# Fitting a Minibinder to a BFN Domain-Containing Protein

The surface we are covering belongs to a BFN domain-containing protein. It is built mainly of strands that mix hydrophobic and polar side chains, with helices and loops around them. Our binder has 64 residues, forming a short strand and two helices.

Here is the target: MPEKGIIAVRVHGVTADPTTNQFLMLLIDDVGRRLLPIVIGQWEAQSIAWNMQGVEMQRPLTHDLFKAILNSADMQVSRILINDLKENTFYAKIALKDNGGTINIDSRPSDAVAIALRMKAPIFVSEEVIDKASVKIDDDSQFQMSEISLLNEQMEKAIENEDYENAAILRDRINELREKEGKNQKSNKESN

And here is the starting binder: MNVEFVFASEEDARQFLRFAARVIRDAASGGGEDRAERRRLRRRALALLERFYYRYLEFLRRRQ

Modelled complex:
């Protein structure tokens, strides 16, 4: 149930970059217009991915064990809320419901989501967090068409046609152009 | 054990590809940011999306 200042989201996907050993959880809002990427740990990423793929394990993993404990105690997860972002760290609360009321437990977003998927609880993000850290699709940008932008548009069309070989060719051309732009922009890149 | 790329559905995967491509294209325009902190955080989100978008395209190419 949406409240003032929170946005309902769902897990869009979980991805990995083996070259950097980073794992990314992607959350998307109800209308599919905002995408919130959160860097998460390897084991939480695997836990979320296995649940999304419908993988049944012989032995309960950590988040499956939490589900079993909560069920045995007659507790429900009423929701989770990703409510804060401090110094690039996202914070979440798990709302547990029992006979006596609601208890809020601090959690990493990755663990909260992994539990929410197993307990089939709704996932929310505070409006402030999504405004700060999400990106919009198809917003009314004053985007100027550049060579890279045109190649990305062509790549998007190739993907729509499931022509991934041509999409990879276009990616390579874009990478070459970005390397040229990176060299031209090195003097400005060091503002951090 | 290997989480490589897992999306909720094929449609989610296609949406990610379209969405990320458009967001990367639009980010070159510089948008109207309210505060320096929000601009920094959004820039980090875009960089993450761009890196993983290109990794996902390569992953899809290898599986064809």
């Amino acid at each position: 149930m949406p409240e003032k200042g929170i946005i309902a989201v769902r897990v869009h996907g979980v991805t990995a970059d083996p070259t950097t050993n980073q794992f990314l959880m992607l959350l998307i809002d109800d209308v599919g217009r905002r995408l919130l990427p959160i860097v998460i740990g390897q084991w939480e990423a695997q836990s979320i991915a296995w649940n999304m793929q419908g993988v049944e394990m012989q032995r309960p993993l950590t988040h499956d064990l939490f589900k079993a404990i909560l069920n045995s105690a007659d507790m429900q997860v009423s929701r989770i809320l990703i409510n804060d972002l401090k110094e690039n760290t996202f914070y979440a609360k798990i709302a547990l419901k029992d006979n006596g009321g609601t208890i809020n437990i601090d959690s990493r977003p990755s663990d909260a989501v992994a539990i929410a998927l197993r307990m089939k609880a709704p996932i929310f993000v505070s409006e402030e967090v999504i405004d700060k850290a999400s990106v919009k699709i198809d917003d009314d940008s004053q985007f100027q068409m550049s060579e890279i932008s045109l190649l990305n548009e062509q790549m998007e069309k190739a993907i729509e046609n499931e022509d991934y070989e041509n999409a990879a060719i276009l990616r390579d051309r874009i990478n070459e152009l970005r390397e040229k732009e990176g060299k031209n922009q090195k003097s400005n890149k060091e503002s951090n | 054990m290997n989480v490589e790329f897992v999306f909720a559905s094929e449609e989610d995967a296609r949406q990610f590809l379209r969405f990320a491509a458009r967001v990367i294209r639009d980010a070159a325009s510089g948008g109207g940011e309210d505060r320096a902190e929000r601009r920094r955080l959004r820039r980090r989100a875009l960089a993450l999306l761009e890196r993983f978008y290109y990794r996902y395209l390569e992953f899809l190419r290898r599986r064809q």

Every structure and outcome we discuss comes from computing a complex and judging its interface, with nothing measured. Each mutant is made from, and compared with, the best design so far, which we call the parent. Edited residues always belong to the binder.

## Glu4Asp/Phe5Trp

We begin near the binder's N-terminus, shortening one side chain and enlarging its neighbour. Glu4 pairs backbone to backbone with target Ala16, while Phe5 rests against target Thr15.

The mutant ranks lower than the parent. It has no reliable placement on the target, so we cannot read its contacts. The strand pairing may be disturbed, but we cannot say by which edit.

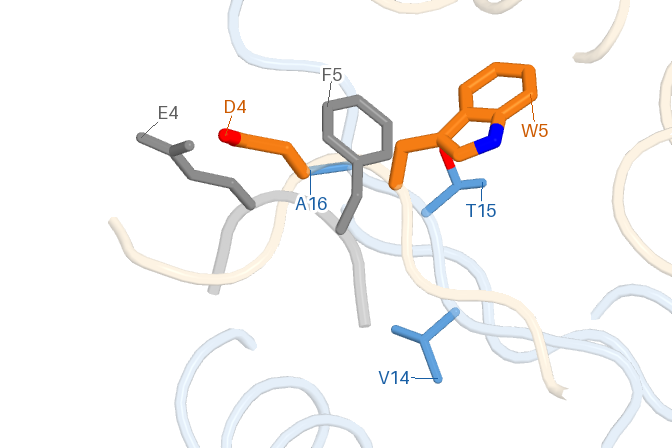
Glu4Asp/Phe5Trp, with old side chains in gray, new ones in orange, and target Val14, Thr15 and Ala16 in blue. In every panel, a dashed line is a polar contact in that particular model; the description keeps to bonds found in a majority of the models.

## Phe16Thr/Asp26Glu

Both edits fall in the first helix, where Phe16 lies against target His12 and Leu26, and Asp26 touches target Phe143.

Together they are expected to hurt, and the binder's position becomes uncertain. A small, polar threonine could leave the ring's space unfilled, although the longer acid may also contribute.

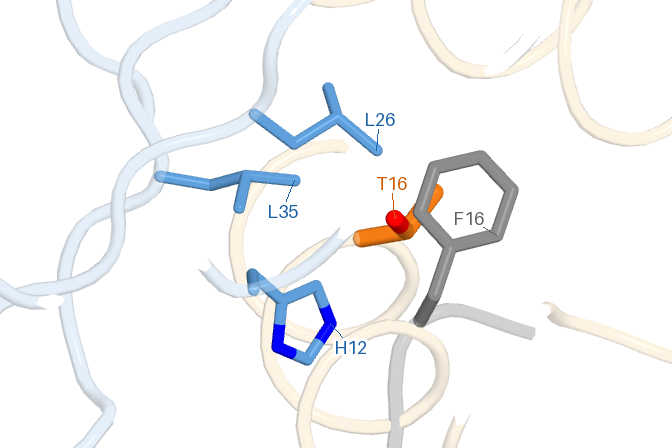
Phe16Thr, laid onto the parent's pose, with target His12, Leu26 and Leu35.

## Leu60Phe

Near the end of the second helix, Leu60 contacts target Tyr164. What happens if we offer that tyrosine an aromatic partner?

The edit is predicted to be damaging, and no trustworthy arrangement emerges. Aromatic rings can stack, but perhaps this space cannot accommodate a larger, stiffer group.

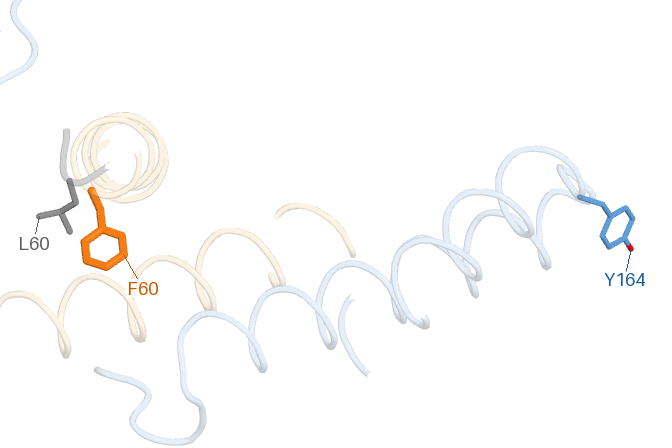
Leu60Phe beside target Tyr164.

## Phe7Gln

On the binder's strand, Phe7 covers target His12, Gly13 and Thr15. We exchange its ring for a polar amide.

This mutant scores below the parent and cannot be placed with confidence. Glycine leaves the target's backbone exposed, and a flat ring plausibly covers it better than a flexible glutamine.

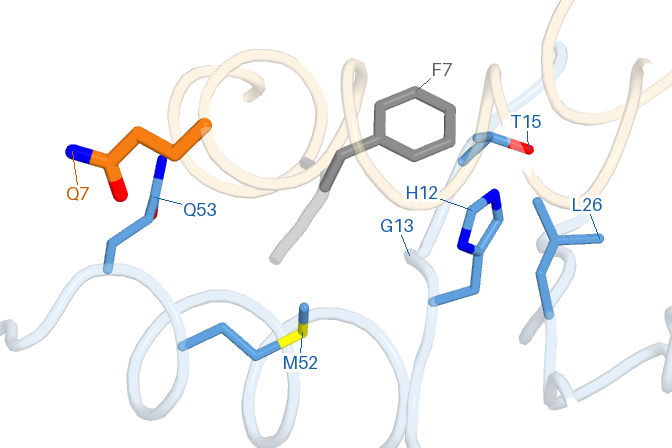
Phe7Gln, superimposed on the parent's pose, near target His12, Gly13 and Thr15.

## Phe16His/Phe52Trp

Now we change a ring on each helix. Phe16 meets target His12 and Leu26, while Phe52 spreads over target Thr15, Ala16, Asp17, Gln22 and Leu24.

The pair ranks lower, leaving no dependable model of the complex. Added polarity at one site or added bulk at the other could be responsible, and this mutant cannot separate them.

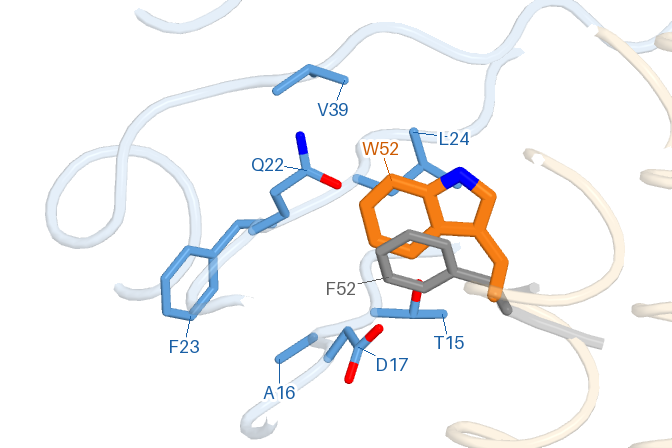
Phe52Trp, laid onto the parent's pose, among target Thr15, Ala16, Asp17, Gln22 and Leu24.

## Phe19Met

Phe19, in the first helix, touches target Arg33, Leu35 and Ile137. Methionine is also hydrophobic, but more flexible.

The edit is predicted to be tolerated, with no real gain, so the parent stays. Met19 keeps target Ile137 and trades the other partners for Ile28, apparently an even exchange.

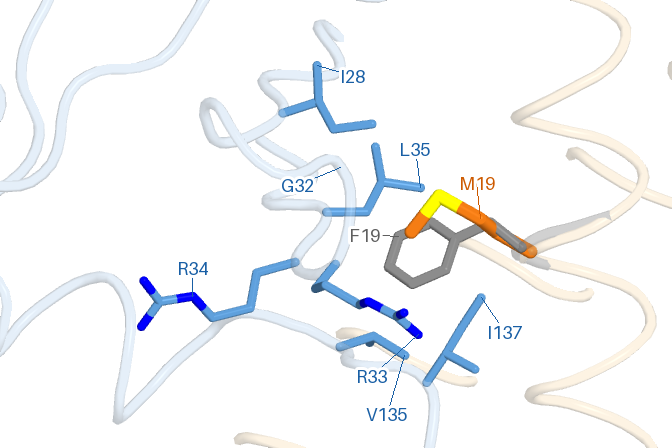
Phe19Met with target Ile28, Arg33, Leu35 and Ile137.

## Arg40Glu

Here we reverse a charge on the second helix, where Arg40 only grazes target Asn88.

The mutant ranks level with the parent and is set aside. Glu40 finds no lasting partner, and binder Met1 loses its contact with target Trp50. Position 40 seems too peripheral for its charge to matter much.

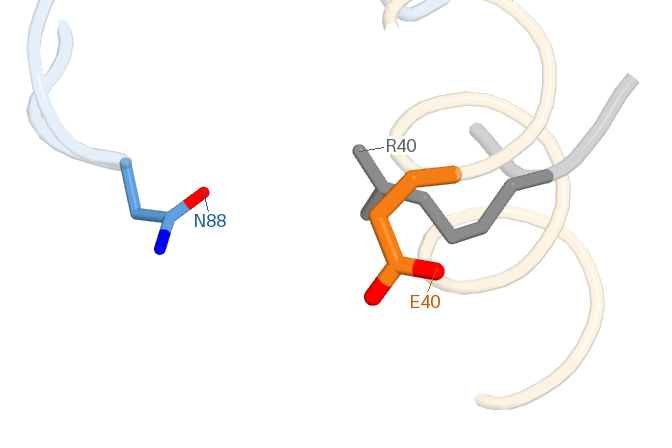
Arg40Glu near target Asn88.

## Arg55Lys

This edit on the second helix preserves the charge. Arg55 forms a salt bridge with target Asp17 and a hydrogen bond with target Thr19.

The mutant scores about the same, and we keep arginine. Lys55 holds Asp17 but releases Thr19. The binder also shifts, losing contacts with target Met155, Arg171 and Arg178. The surviving salt bridge may be what counts most at this position.

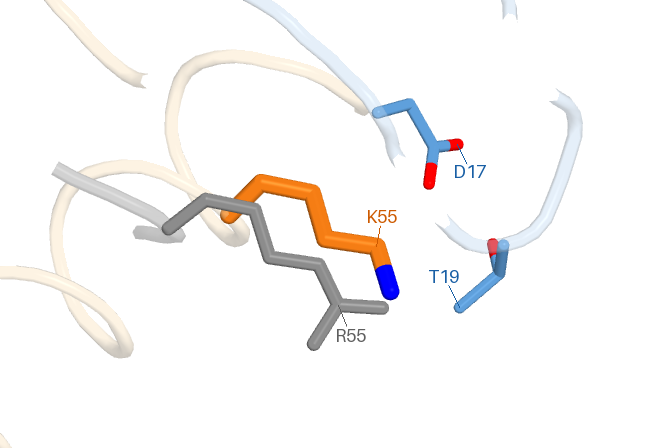
Arg55Lys with target Asp17 and Thr19.

## Phe16His

We return to Phe16, against target His12 and Leu26, and introduce histidine by itself.

This is expected to hurt, and the binder has no well-defined placement. So even a ring of similar size falls short. Together with the threonine-containing mutant, that suggests the patch beside Leu26 prefers a nonpolar partner.

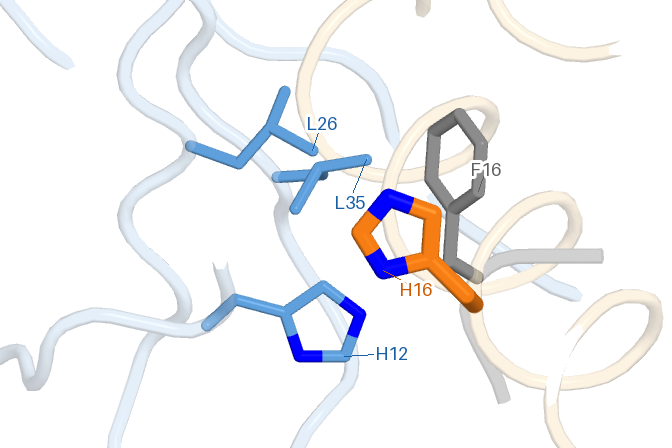
Phe16His, overlaid on the parent's pose, with target His12, Leu26 and Leu35.

## Phe19Tyr

Next we add a hydroxyl to Phe19, the ring that meets target Arg33, Leu35 and Ile137.

The mutant scores above the parent and replaces it. Of those partners, Tyr19 retains only Ile137, which binder Val23 now also reaches. Elsewhere, binder Phe7 leaves target Thr15 and binder Leu57 leaves target Arg171. A polar tip might suit a partly exposed site, but the contacts do not explain the gain.

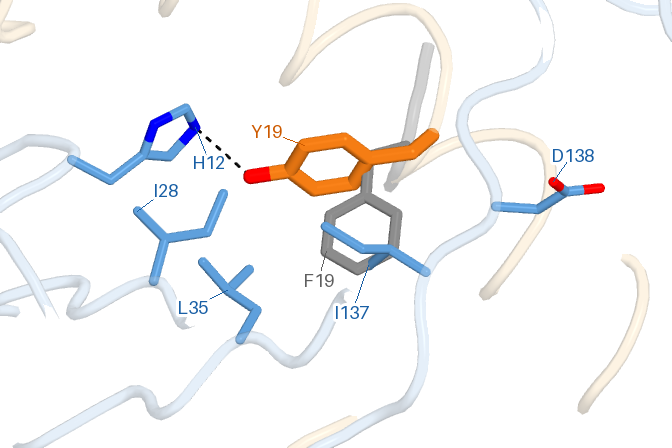
Phe19Tyr, with the old binder laid onto the new pose, near target Ile28, Leu35, Ile137 and Asp138.

## Phe52Trp

In our Tyr19 parent, Phe52 contacts target Thr15, Ala16, Asp17 and Leu24. This time tryptophan comes alone.

It is predicted to be damaging. The binder adopts a different pose, with Trp52 hydrogen-bonding to the backbone of target Ala16 and leaning on target Pro18. The larger ring probably does not fit the original site, and a new hydrogen bond need not compensate.

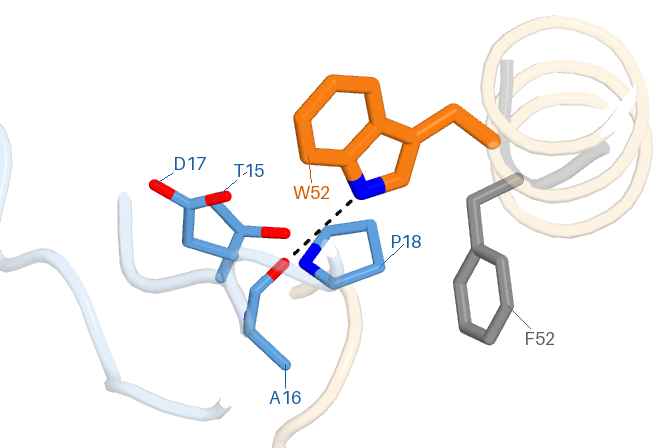
Phe52Trp, with the old binder overlaid on the new pose, beside target Thr15, Ala16, Asp17 and Pro18.

## Val3Phe

Val3 sits in the loop before the binder's strand, touching Gln46 and Ala49 on a target helix. We make it considerably larger.

The edit is predicted to be advantageous, and we carry it forward. Phe3 keeps both partners and adds target Val14, Thr15, Ala16 and Ala45. Binder Arg55 also gains a hydrogen bond to the backbone of Ala16. The ring appears to fill a groove between strand and helix that valine cannot span.

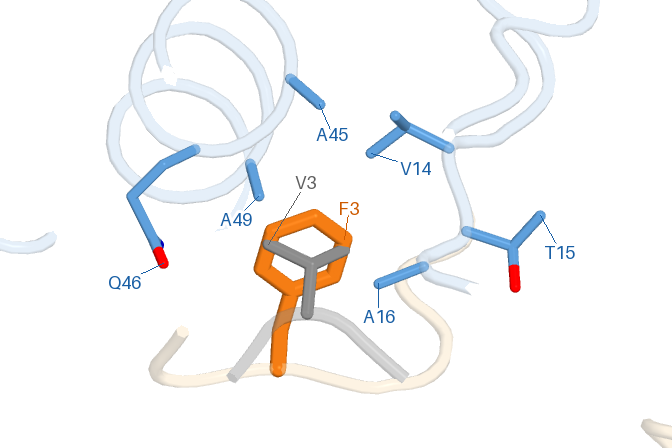
Val3Phe, with the old binder laid onto the new pose, among target Val14, Thr15, Ala16, Ala45, Gln46 and Ala49.

## Arg44Thr

On the second helix, Arg44 lies against target Asn88 and hydrogen-bonds to it. Threonine has a much shorter reach.

The ranking hardly moves, so the parent stands. Thr44 has no consistent target contact, the binder shifts, and its Leu49 loses target Pro37. The bond to Asn88 seems to contribute little, perhaps because water can replace it.

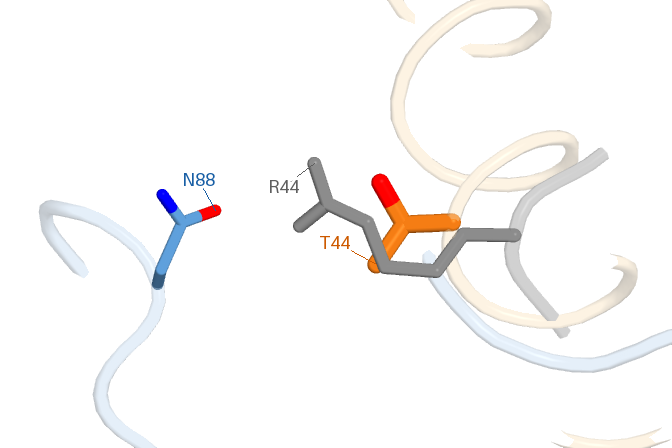
Arg44Thr beside target Asn88.

## Phe52Met

Phe52 now rests on target Thr15 and Leu24. We replace its ring with a slender, flexible chain.

This mutant ranks higher and becomes the parent. Binder Met52 keeps both partners and reaches target Leu26. As the pose adjusts, binder Phe16 regains target His12 and the second helix picks up target Leu170 and Arg173, although some other contacts lapse. Given the tryptophan result, adaptable shape seems more useful here than bulk.

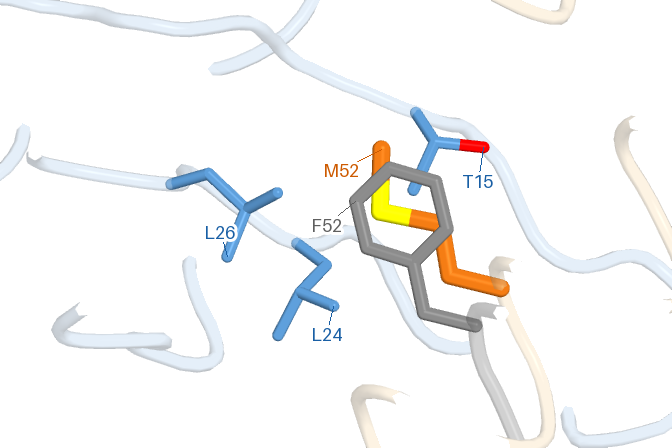
Phe52Met with target Thr15, Leu24 and Leu26.

## Leu57Phe

Farther along that helix, Leu57 touches target Ile169 and Arg173. Here we put in a ring.

The mutant scores below the parent. Phe57 makes no sustained target contact. Amid gains and losses elsewhere, binder Glu4 gives up a hydrogen bond to target Thr15, and binder Phe16 leaves target His12. The rigid ring may be unable to settle where leucine does.

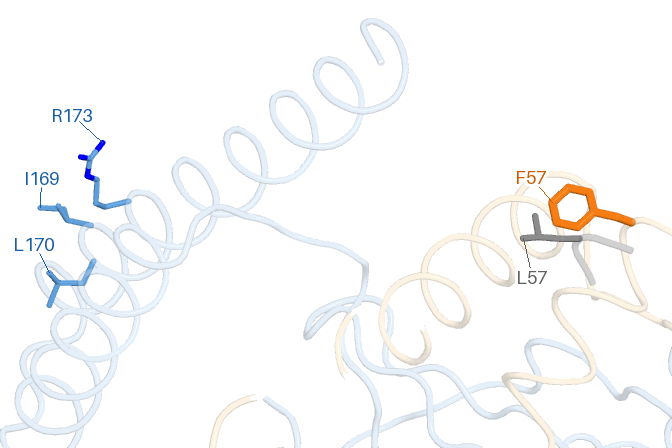
Leu57Phe near target Ile169, Leu170 and Arg173.

## Val23Ala/Leu49Val

We trim a hydrophobic side chain on each helix. Val23 contacts target Val135 and Ile137, while Leu49 contacts target Leu26, Leu35 and Val135.

The combination is expected to help, and both edits enter the parent. Ala23 merely brushes the target, Val49 sits against target Pro37 and Val135, and the binder shifts. Its Gln15 gains target His12, while its Phe7 loses that contact and links to target Glu153 and Leu170 disappear. Smaller side chains may let the helices seat better, but neither edit can take the credit alone.

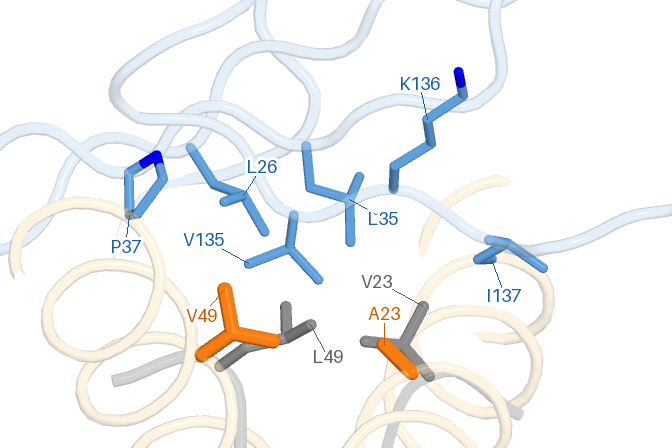
Val23Ala/Leu49Val with target Leu26, Leu35, Pro37, Val135 and Ile137.

## Phe7Tyr/Gly30Met

In this parent, the strand's Phe7 only skims target His12, Gly13 and Met52. Gly30, in the loop between the binder's helices, has no regular target partner. Both residues grow.

The mutant ranks far lower, with no credible placement. The hydroxyl might crowd the strand, or the loop might need glycine's backbone freedom. The parent's sparse contacts here do not explain so large a drop.

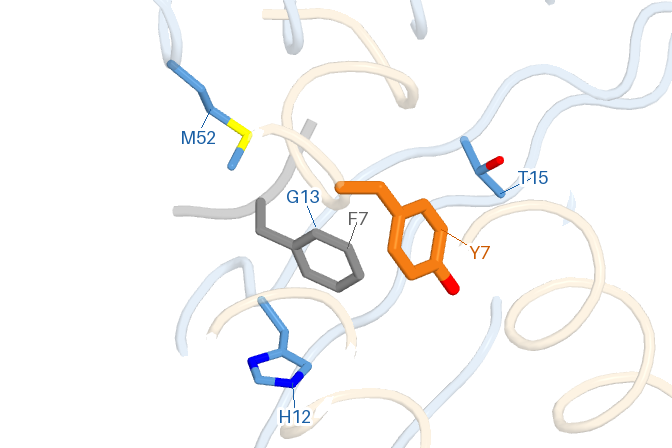
Phe7Tyr, laid onto the parent's pose, with target His12, Gly13, Thr15 and Met52.

## Met1Gln

At the binder's tip, Met1 touches target Ala16, Phe23, Gln42 and Gln46. Glutamine is similar in length but polar.

The edit is predicted to be tolerated without improving on the parent, so methionine stays. Gln1 makes a backbone hydrogen bond to target Gln46 as binder Asn2 loses its own, and binder Arg25 gains a salt bridge with target Glu156. Hydrophobic packing at this terminus appears dispensable.

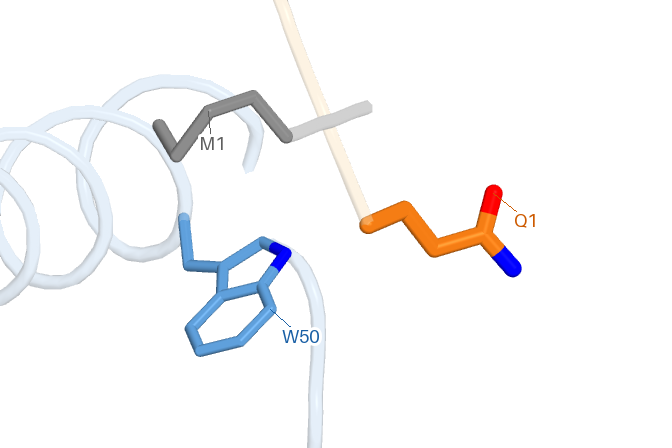
Met1Gln, with the old binder superimposed on the new pose, near target Trp50.

## Val3Phe/Phe19Tyr/Val23Ala/Leu49Val/Phe52Met

These retained edits give our best design, which ranks far higher than the start and has a confidently predicted interface.

Here is its sequence: MNFEFVFASEEDARQFLRYAARAIRDAASGGGEDRAERRRLRRRALALVERMYYRYLEFLRRRQ

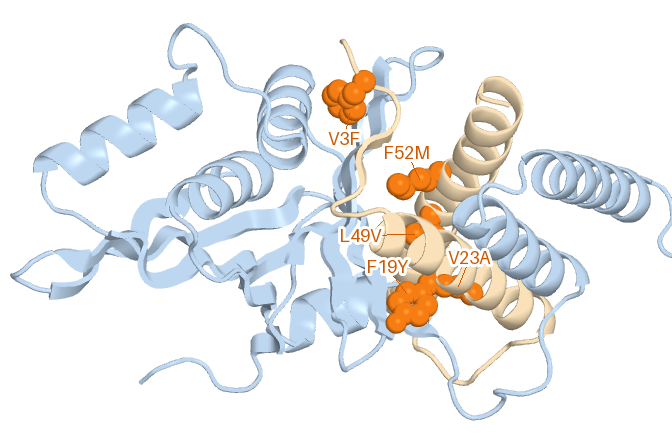
The whole final complex, with the target in pale blue, the binder in pale orange and side chains that differ from the start as orange spheres.

So what does this target want? The predictions favor a binder whose residues 4, 6 and 8 pair through their backbones with target Ala16, Val14 and His12. Beside that pairing, they favor a large hydrophobic ring at binder position 3, spanning the target's strand and helix.

On the binder's first helix, they favor a nonpolar ring at 16, against target His12 and Leu26, and tyrosine at 19, against target Ile137. On the second, flexible methionine at 52 suits target Leu24 and Leu26, while binder Ala45, Leu46, Leu48 and Val49 cover the patch around target Pro37 and Val135. Smaller residues at binder positions 23 and 49 are favored as a pair.

Modelled salt bridges border this core, joining binder Asp12 to target Arg10, and binder Arg51 and Arg55 to target Asp17. Lysine serves about equally at 55, and binder positions 1, 40 and 44 accept the replacements we tried.

The predictions argue against histidine at 16, glutamine at 7, tryptophan at 52 and phenylalanine at 57 or 60. They also disfavor Glu4Asp/Phe5Trp, Phe16Thr/Asp26Glu and especially Phe7Tyr/Gly30Met. Across this surface, they favor matching each hydrophobic side chain to its space: larger beside the strand, and often smaller or more flexible along the second helix.